The target is a MazG-like family protein from Bacillota.

Target sequence: MSSPGLQGSLARHVKTVEWLKAELVASVASLLRASLDGDGEALGETLATVVVATSVLARRLGIDYDDLERKVAAQVRANIQEEHQLERWYGDFSALERHLRESRRG

Starting antibody Fv, with heavy (H:) and light (L:) chains each numbered sequentially: VH: EVQLQQSGAELVRAGSSVKMSCKASGYTFTDSSMNWVKQRPGQGLEWIGYIRPKSGSTKYNEKFKGKTTLTVDKSSSTAYMQLRSLTSEDSAVYFCARSGPFFQDPPMDYWGQGTTLTVSS VL: DIQMTQTTSSLSASLGDRVTISCRASQDIYNLLNWYQQKPDGTVSLLIYYASFLQSGVPSRFSGSGSGTDYSLTISNLEQEDIATYFCQQFFLYPFTFGGGTKLEIK

Modelled complex:
């Protein structure tokens, strides 16, 4: 027989993951609204919310922050190597890679 | 507990202006947007807009832009809505409703009791 | 603007019944939908947010479901205090818009 504490803990985990998915969708909708309005301050806030919601959701799904960072770094490197159009036009992936390296420098 | 206490009923003449209030308590006023909603008799609900108390920034439903002005007084935790150039179409109950203190613009989780406005010709 | 349609404007049911109130959006709103209850005295309260999450303090006999353009509110084991008008509301795009309401009466 299952203990009430274990079953309650599993139910809370499932509800939390579903809530975080909903928060992520809502934050993207907020970003869309801010973009359509040309509201620069709201754009910065909503982008930050998307990052926070994504990071916390990853942790709830068993992806720790170090693992997520490695996945982010790998995607950035791949886009530089494939000469993605954003890299060619703006150097955006190189700029992000530089930022990530500097944040890890001790 | 969260409470939104709205100002009393108003009877005003067509063509004039009115300013109604919504006093918040039980939470940090600057952490949540304040929405305003209109309900005419026998009609549904219409979102008027919101104000963010921290910055004073506003978003209006285009239908109400020009008709309404939203403001706050942070020191008294009070939101205000002014309606100008009143007509009989402005006769309604007006609600304030806060957005909850979540990551982004969350649902309107607490509502005031409503302020009834009657516009006479 | 996104139109929210509640086709049933009024509904009568018996105590203990299971009642479902429908709401349709004119486009996908990605579960960014709330349900509100307005009591006869005019009091409005949030019941359901993000289409399916129960607001704190709301009885578990209330539930929300749906996706895309089609959403519903279900009240199981209907009680006298559930006499009210129920509104859906989308918050995907501005302006935020409400359904026309469904008035529930107990016969």
């Amino acid at each position: 027989m299952s203990s009430p504490g274990l079953q309650g803990s599993l139910a809370r985990h499932v509800k939390t993951v579903e809530w975080l998915k909903a928060e992520l969708v809502a934050s993207v909708a907020s970003l869309l609204r801010a973009s359509l309005d040309g509201d620069g301050e709201a754009l910065g806030e909503t982008l930050a919310t998307v990052v926070v919601a994504t990071s916390v959701l990853a942790r709830r799904l068993g992806i720790d922050y170090d693992d997520l960072e490695r996945k982010v770094a790998a995607q950035v490197r791949a886009n530089i190597q494939e000469e993605h159009q954003l890299e060619r036009w703006y150097g955006d992936f190189s700029a992000l890679e530089r930022h990530l390296r500097e944040s890890r420098r001790g | 507990e969260v409470q939104l206490q709205q100002s009393g009923a108003e009877l005003v003449r067509a063509g004039s202006s009115v300013k109604m209030s919504c006093k918040a308590s039980g939470y940090t006023f600057t952490d949540s947007s304040m929405n305003w909603v209109k309900q005419r008799p026998g009609q549904g609900l219409e979102w008027i807009g919101y104000i963010r108390p921290k910055s004073g920034s506003t978003k209006y439903n285009e239908k109400f832009k020009g008709k309404t002005t939203l403001t706050v007084d942070k020191s008294s935790s009070t939101a205000y809505m002014q309606l100008r150039s009143l007509t009989s179409e402005d006769s309604a109950v007006y609600f304030c409703a806060r957005s909850g203190p979540f990551f982004q613009d969350p649902p309107m989780d607490y509502w005031g009791q409503g302020t009834t406005l009657t516009v006479s010709s | 603007d996104i139109q929210m349609t509640q086709t049933t404007s009024s509904l009568s049911a018996s105590l203990g019944d299971r009642v479902t109130i429908s709401c349709r959006a004119s486009q996908d709103i990605y579960n960014l939908l709330n349900w509100y209850q307005q009591k006869p005295d005019g009091t409005v309260s949030l019941l359901i947010y993000y289409a399916s999450f129960l607001q704190s303090g709301v009885p578990s006999r209330f539930s929300g479901s749906g996706s895309g353009t089609d959403y519903s509110l279900t009240i199981s084991n209907l009680e006298q205090e559930d006499i009210a008008t129920y509104f859906c509301q989308q918050f995907f795009l501005y302006p935020f818009t409400f359904g026309g309401g469904t008035k529930l009466e107990i016969k």

All structures and effects on binding described here are computational predictions, not measurements.

## Variant 1: L:F96K

In CDR-L3, L:F96 rests against the target's R33 (target residues carry no prefix). Replacing it with lysine causes a large predicted loss of binding, and the complex can no longer be modelled reliably. An aromatic ring is a good partner for arginine, whereas lysine probably brings like charges together.

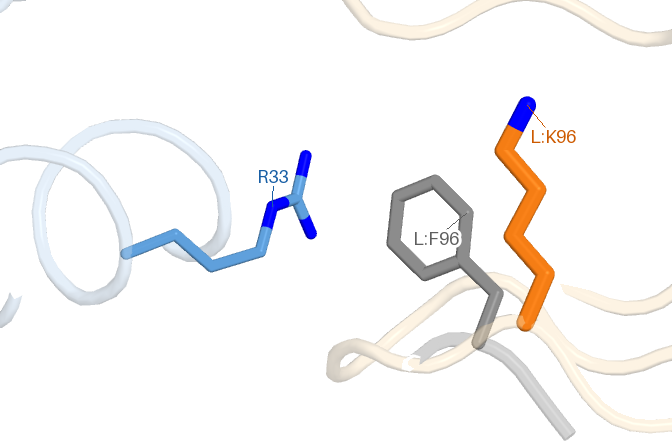
L:F96K beside R33, with the old side chain in gray, the new one in orange and the target in blue. In every panel, a dashed line is a polar contact in that particular model; a bond that most other predictions lack is treated as absent in the text.

## Variant 2: L:F96L

The same ring next to R33 becomes leucine. Predicted binding is reduced, and the binder's placement is uncertain. Leucine keeps the hydrophobic character but lacks a flat face, which suggests that hydrophobicity alone is insufficient here.

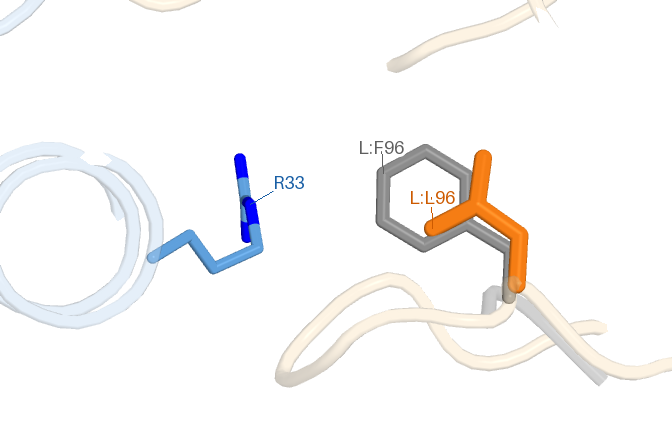
L:F96L near the target's R33.

## Variant 3: L:F96H

Histidine now takes the place of L:F96 against R33. Predicted binding is weaker, again without a dependable model of the complex. Its smaller, more polar ring may be a poorer surface for arginine. The starting sequence remains the working design.

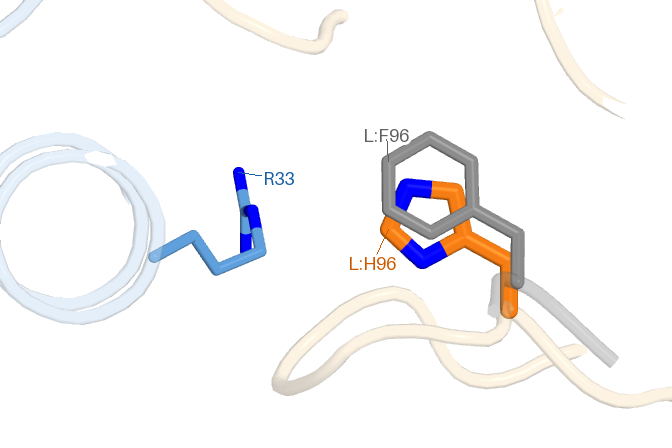
L:F96H with the target's R33.

## Variant 4: H:Q104S and L:F91L

H:Q104 in CDR-H3 touches A26 and S27, while L:F91 in CDR-L3 hydrogen-bonds to R33 through the backbone. Together, the edits are predicted to improve binding, and both enter the working design.

H:S104 makes no lasting contact with the target, L:L91 keeps the backbone bond, and L:Y50 no longer leans on E23. These contacts do not explain the gain, and neither edit can be credited alone.

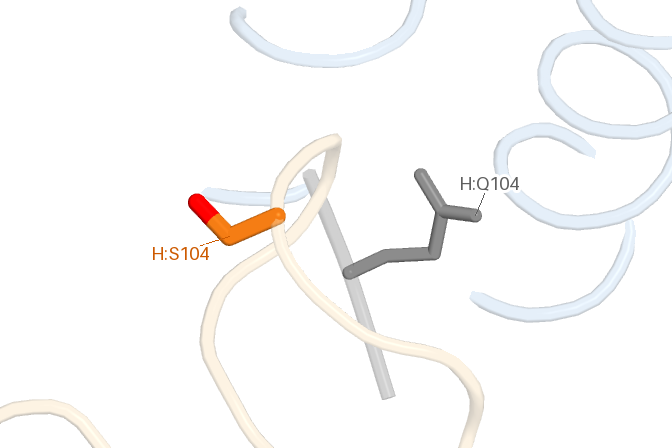
H:Q104S, with the old binder superposed on the new pose and no target residue near enough to draw.

## Variant 5: H:F102I, H:F103L and L:L93W

In CDR-H3, H:F102 lies against S27 and T49, and H:F103 against W19, V52 and A53. In CDR-L3, L:L93 touches the target's L32. The combination gives a large predicted gain and becomes the working design.

H:I102 adds A26 to its contacts. H:L103 keeps its predecessor's partners, reaches E23 and T49, and forms a backbone hydrogen bond with E23. L:W93 spreads across L32, R33 and L36. Elsewhere, H:K54 gains salt bridges to E41 and E45. Smaller aliphatic side chains may seat CDR-H3 more closely against the helices while tryptophan covers more nonpolar surface, though the individual contributions are not separated.

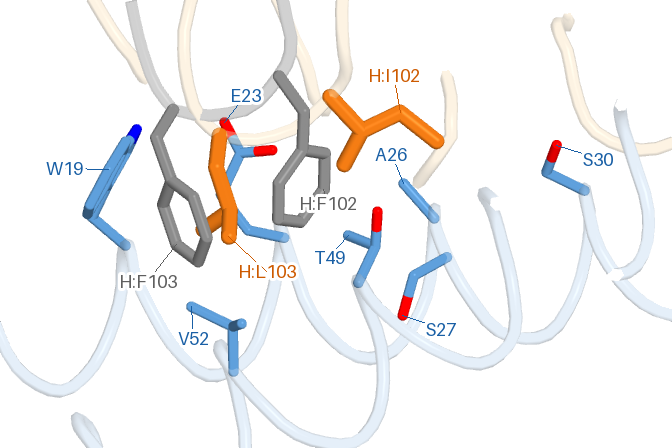
H:F103L and H:F102I among W19, E23, A26, S27, T49 and V52.

## Variant 6: H:I102Q, H:L103N and L:F53I

H:I102 contacts A26, S27 and T49, and H:L103 occupies the patch around W19, V52 and A53. L:F53, in CDR-L2, covers K15, E18, W19 and A22. With all three changed, predicted binding is much weaker, and no trustworthy pose emerges. Placing amides against largely nonpolar surface is probably costly, and losing the L:F53 ring may add to that cost.

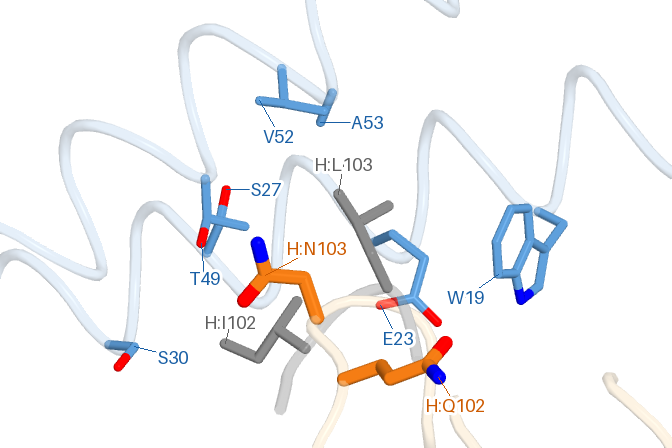
H:L103N and H:I102Q overlaid on the earlier design's pose, near W19, E23, S27, T49, V52 and A53.

## Variant 7: H:K54E, H:I102H and L:Y49F

H:K54 in CDR-H2 pairs with E41 and E45, H:I102 sits against A26, S27 and T49, and the framework residue L:Y49 grazes W19 and E23. These edits are predicted to impair binding severely.

H:E54 disengages from the target, H:H102 shifts to hydrogen-bond with E23, and L:F49 rests on W19. H:L103 also loses T49 and V52, and H:S57 its bond to D39. Charge reversal beside the glutamates and a disturbed CDR-H3 are both plausible causes.

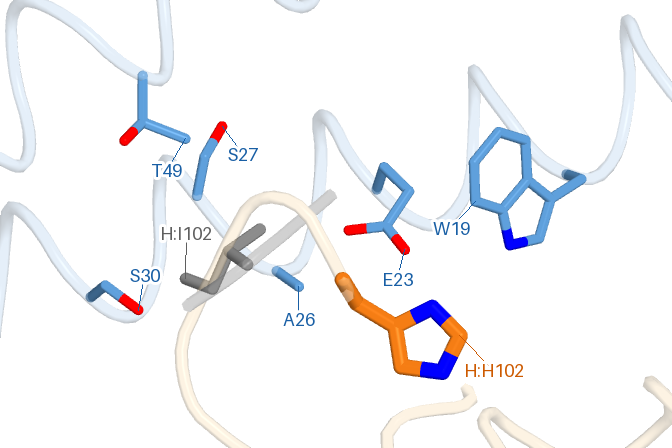
H:I102H near W19, E23, A26, S27, S30 and T49.

## Variant 8: L:L32V

L:L32 in CDR-L1 meets the target's V25 and A26. Shortening it to valine greatly reduces predicted binding. Valine only just reaches these residues, and although L:Y50 regains E23, contacts are lost at H:I102, H:L103 and L:F53. Leucine's length appears to matter both for covering this nonpolar spot and for seating the other loops.

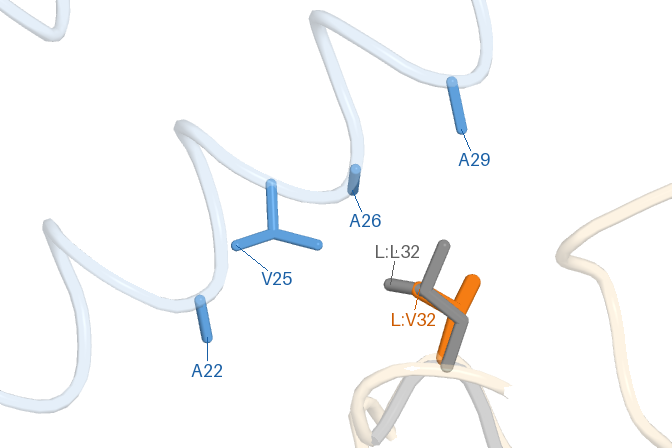
L:L32V facing A22, V25, A26 and A29.

## Variant 9: L:F96P

Proline replaces the L:F96 ring that lies against R33. The predicted loss is large, and the binding geometry is left unresolved. Proline removes the aromatic face and constrains the backbone, so it may also distort CDR-L3. Every substitution tried here is consistent with a preference for phenylalanine's broad, nonpolar ring.

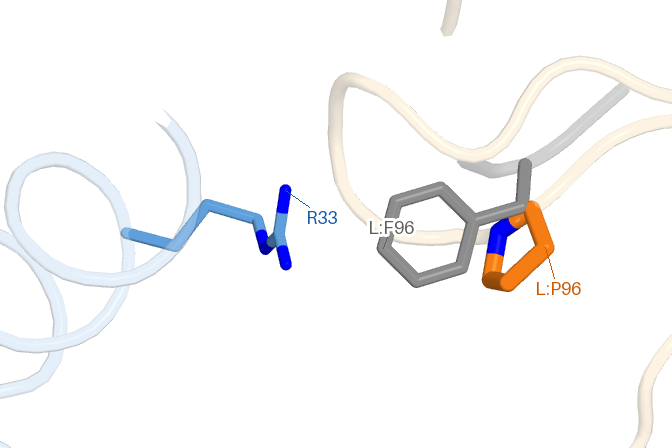
L:F96P next to the target's R33.

## Variant 10: H:L103N, L:F53I and L:W93R

H:L103 and L:F53 both touch W19 and its surroundings, while L:W93 covers L32, R33 and L36. Predicted binding falls sharply, and the model cannot place the binder with confidence. Arginine may be repelled by R33 and is ill suited to the flanking leucines. However, the other two edits also appear in variant 6, so they could account for the loss without it.

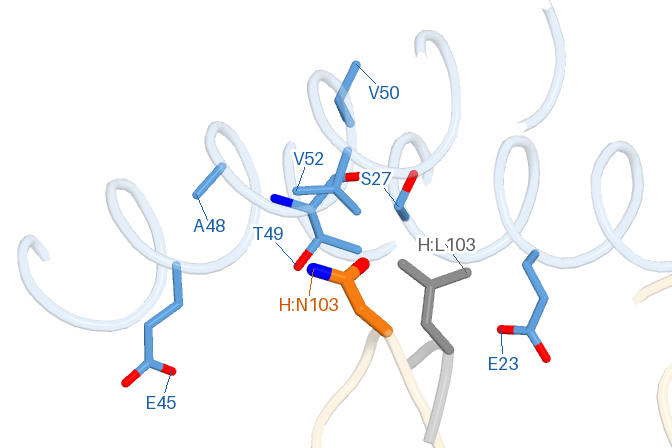
H:L103N superposed on the earlier design's pose, near E23, S27, E45, T49 and V52.

## Variant 11: L:F53W and L:L91Y

L:F53 lies along K15, E18, W19 and A22, and L:L91 makes a backbone hydrogen bond to R33. Enlarging both is predicted to be very harmful, and yields no reliable complex. Crowding is a possible explanation, but the responsible position cannot be identified.

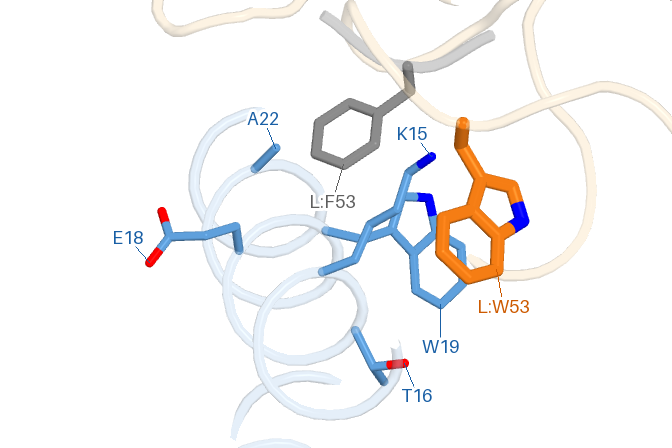
L:F53W alongside K15, T16, E18, W19 and A22.

## Variant 12: H:I102S

H:I102, which contacts A26, S27 and T49, is changed on its own to serine. Predicted binding is reduced. Serine retains only a faint contact with T49, and the adjacent H:L103 loses both A53 and its backbone bond to E23. Nonpolar bulk at H:102 probably helps position its neighbour as well as covering the target.

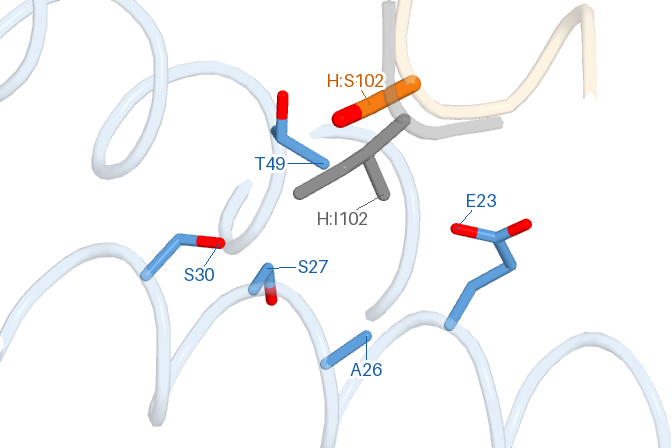
H:I102S near E23, A26, S27, S30 and T49.

## Variant 13: H:I102T and H:L103H

H:I102 lies over A26, S27 and T49, and H:L103 contacts W19, E23, T49, V52 and A53. Editing the pair leaves predicted binding far weaker.

H:T102 has no persistent partner, and H:H103 engages only T49, to which it hydrogen-bonds. H:S104 picks up W19, while H:K54 loses its packing against E41. The new polar bond apparently cannot compensate for leaving the hydrophobic patch.

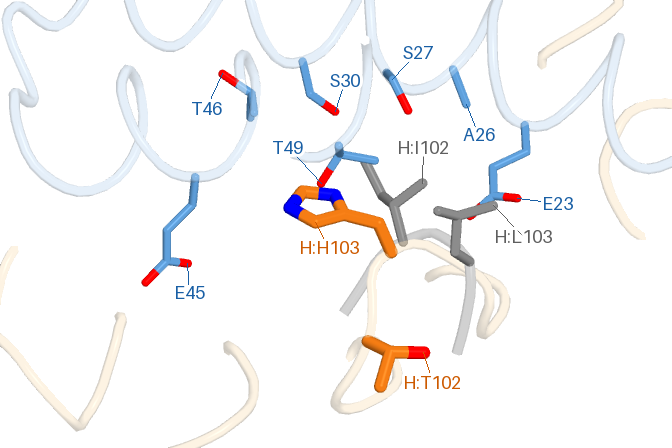
H:L103H and H:I102T near E23, A26, S27, E45 and T49.

## Variant 14: H:K59R

H:K59 in CDR-H2 forms a salt bridge with D37. With arginine in its place, predicted binding is stronger, and the edit joins the working design.

H:R59 keeps the salt bridge and also lies against L36. Nearby, H:S55 gains a hydrogen bond to D39, H:S57 comes to rest against that same residue, and L:Y94 reaches L36. The broader guanidinium group probably preserves the charge pairing while letting this edge of the interface fit more closely.

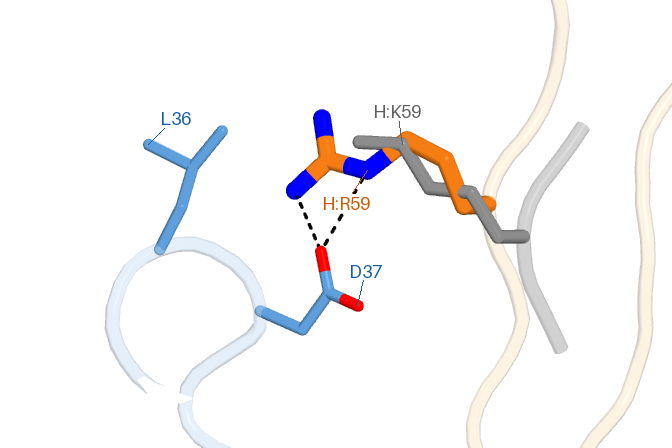
H:K59R beside the target's L36 and D37.

## Variant 15: L:Y49N

In the working design, L:Y49 now hydrogen-bonds to W19. Asparagine at this framework position produces a large predicted loss. It scarcely reaches W19, and while L:Y50 gains E23, H:L103 loses A53 and L:F53 loses A22. Tyrosine's reach and ring probably support both the bond and the surrounding loops.

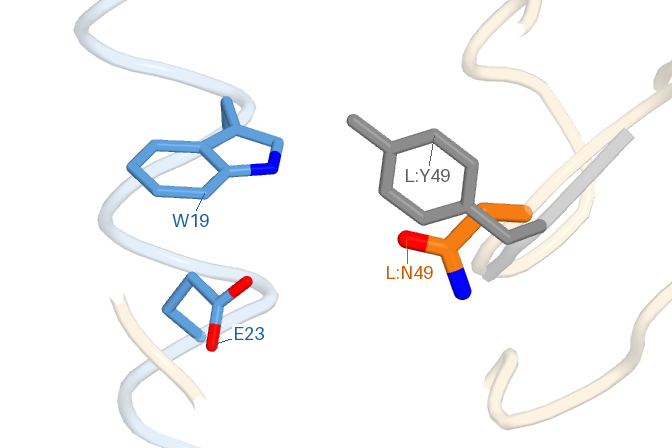
L:Y49N near W19 and E23.

## Variant 16: L:L91A

L:L91 engages R33 through a backbone hydrogen bond. Trimming it to alanine is predicted to impair binding greatly. The bond gives way to a marginal contact, and H:I102 loses S27. Since phenylalanine and leucine both support this bond, side-chain bulk may be needed to hold the backbone in position, although the variant carrying tyrosine suggests that bulk is no guarantee.

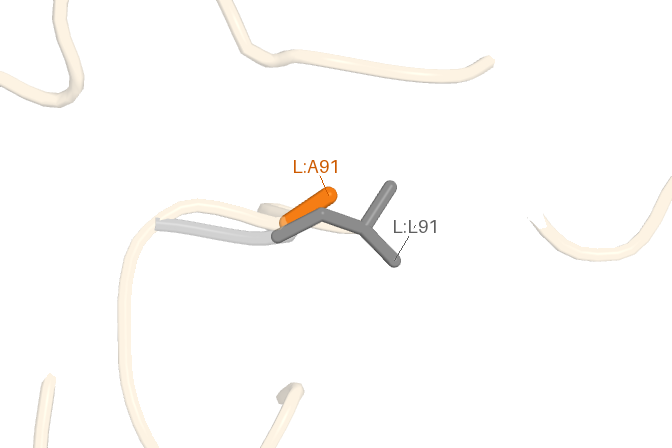
L:L91A, with no target residue close enough to be shown.

## Variant 17: H:L103I

H:L103, which spans W19, E23, T49, V52 and A53, is exchanged for its isomer. Predicted binding is greatly reduced. Isoleucine keeps the backbone bond to E23 and still touches E23, V52 and A53, but loses W19 and T49. Because size and hydrophobicity are essentially unchanged, branching closer to the backbone is the likely source of the poorer fit.

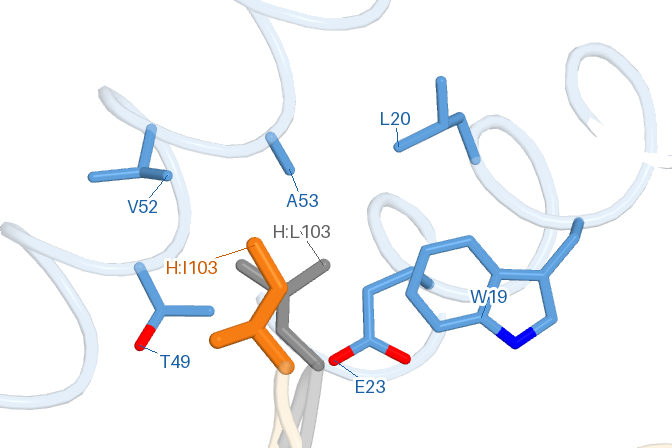
H:L103I among W19, L20, E23, T49, V52 and A53.

## Variant 18: H:R52T and L:Y94K

H:R52 in CDR-H2 touches A42. L:Y94 in CDR-L3 lies against R33, L36 and D37, and hydrogen-bonds to D37. Changing both brings a large predicted loss.

H:T52 loses touch with the target, and L:K94 retains only R33, a residue of like charge. H:S55 and H:S57 lose contacts with D39, and H:R59 trades packing against L36 for D37. New CDR-L1 contacts with A22 and V25 do not offset this. Either edit could be loosening the network around L36 to D39.

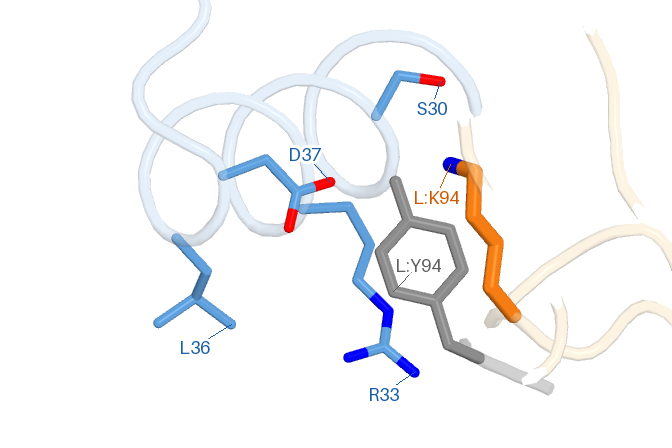
L:Y94K near S30, R33, L36 and D37.

## What the target favors

The best design overall is variant 14, whose predicted binding is much stronger than that of the starting antibody and whose interface is modelled with confidence. It carries H:K59R, H:F102I, H:F103L, H:Q104S, L:F91L and L:L93W.

Final sequence: VH: EVQLQQSGAELVRAGSSVKMSCKASGYTFTDSSMNWVKQRPGQGLEWIGYIRPKSGSTRYNEKFKGKTTLTVDKSSSTAYMQLRSLTSEDSAVYFCARSGPILSDPPMDYWGQGTTLTVSS VL: DIQMTQTTSSLSASLGDRVTISCRASQDIYNLLNWYQQKPDGTVSLLIYYASFLQSGVPSRFSGSGSGTDYSLTISNLEQEDIATYFCQQLFWYPFTFGGGTKLEIK

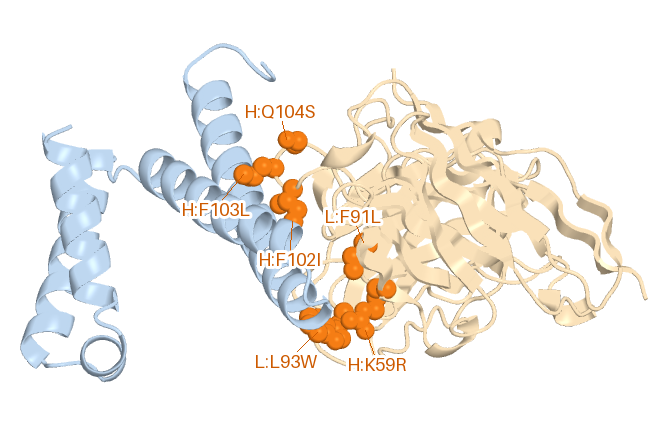
The final complex, with the target in pale blue, the binder in pale orange and the side chains that differ from the start as orange spheres.

The predictions favor closely fitted nonpolar side chains against the target's helices. Leucine at H:103 suits the patch formed by W19, T49, V52 and A53, supported by isoleucine at H:102. Leucine at L:32 supplies the reach needed for V25 and A26, and tyrosine at L:49 bonds to W19. Phenylalanine at L:53 covers the adjoining surface, although it is only ever changed alongside other residues.

Around R33, the predictions favor phenylalanine at L:96 and enough bulk at L:91 to sustain a backbone hydrogen bond, beside the one made by L:F92. L:W93 and L:Y94 extend the aromatic cover toward L36, with support only from combined edits. At the acidic edge, arginine is preferred to lysine at H:59 opposite D37, while H:K54 pairs with E45 and H:S55 and H:S57 bond to D39.

The predictions disfavor polar residues at H:102 and H:103, shorter side chains at L:32 and L:49, and alanine at L:91. Positive charge beside R33 and negative charge facing E41 and E45 also appear best avoided. Even conservative exchanges, such as leucine to isoleucine at H:103, can carry a large predicted cost, so shape needs as much attention as chemical class.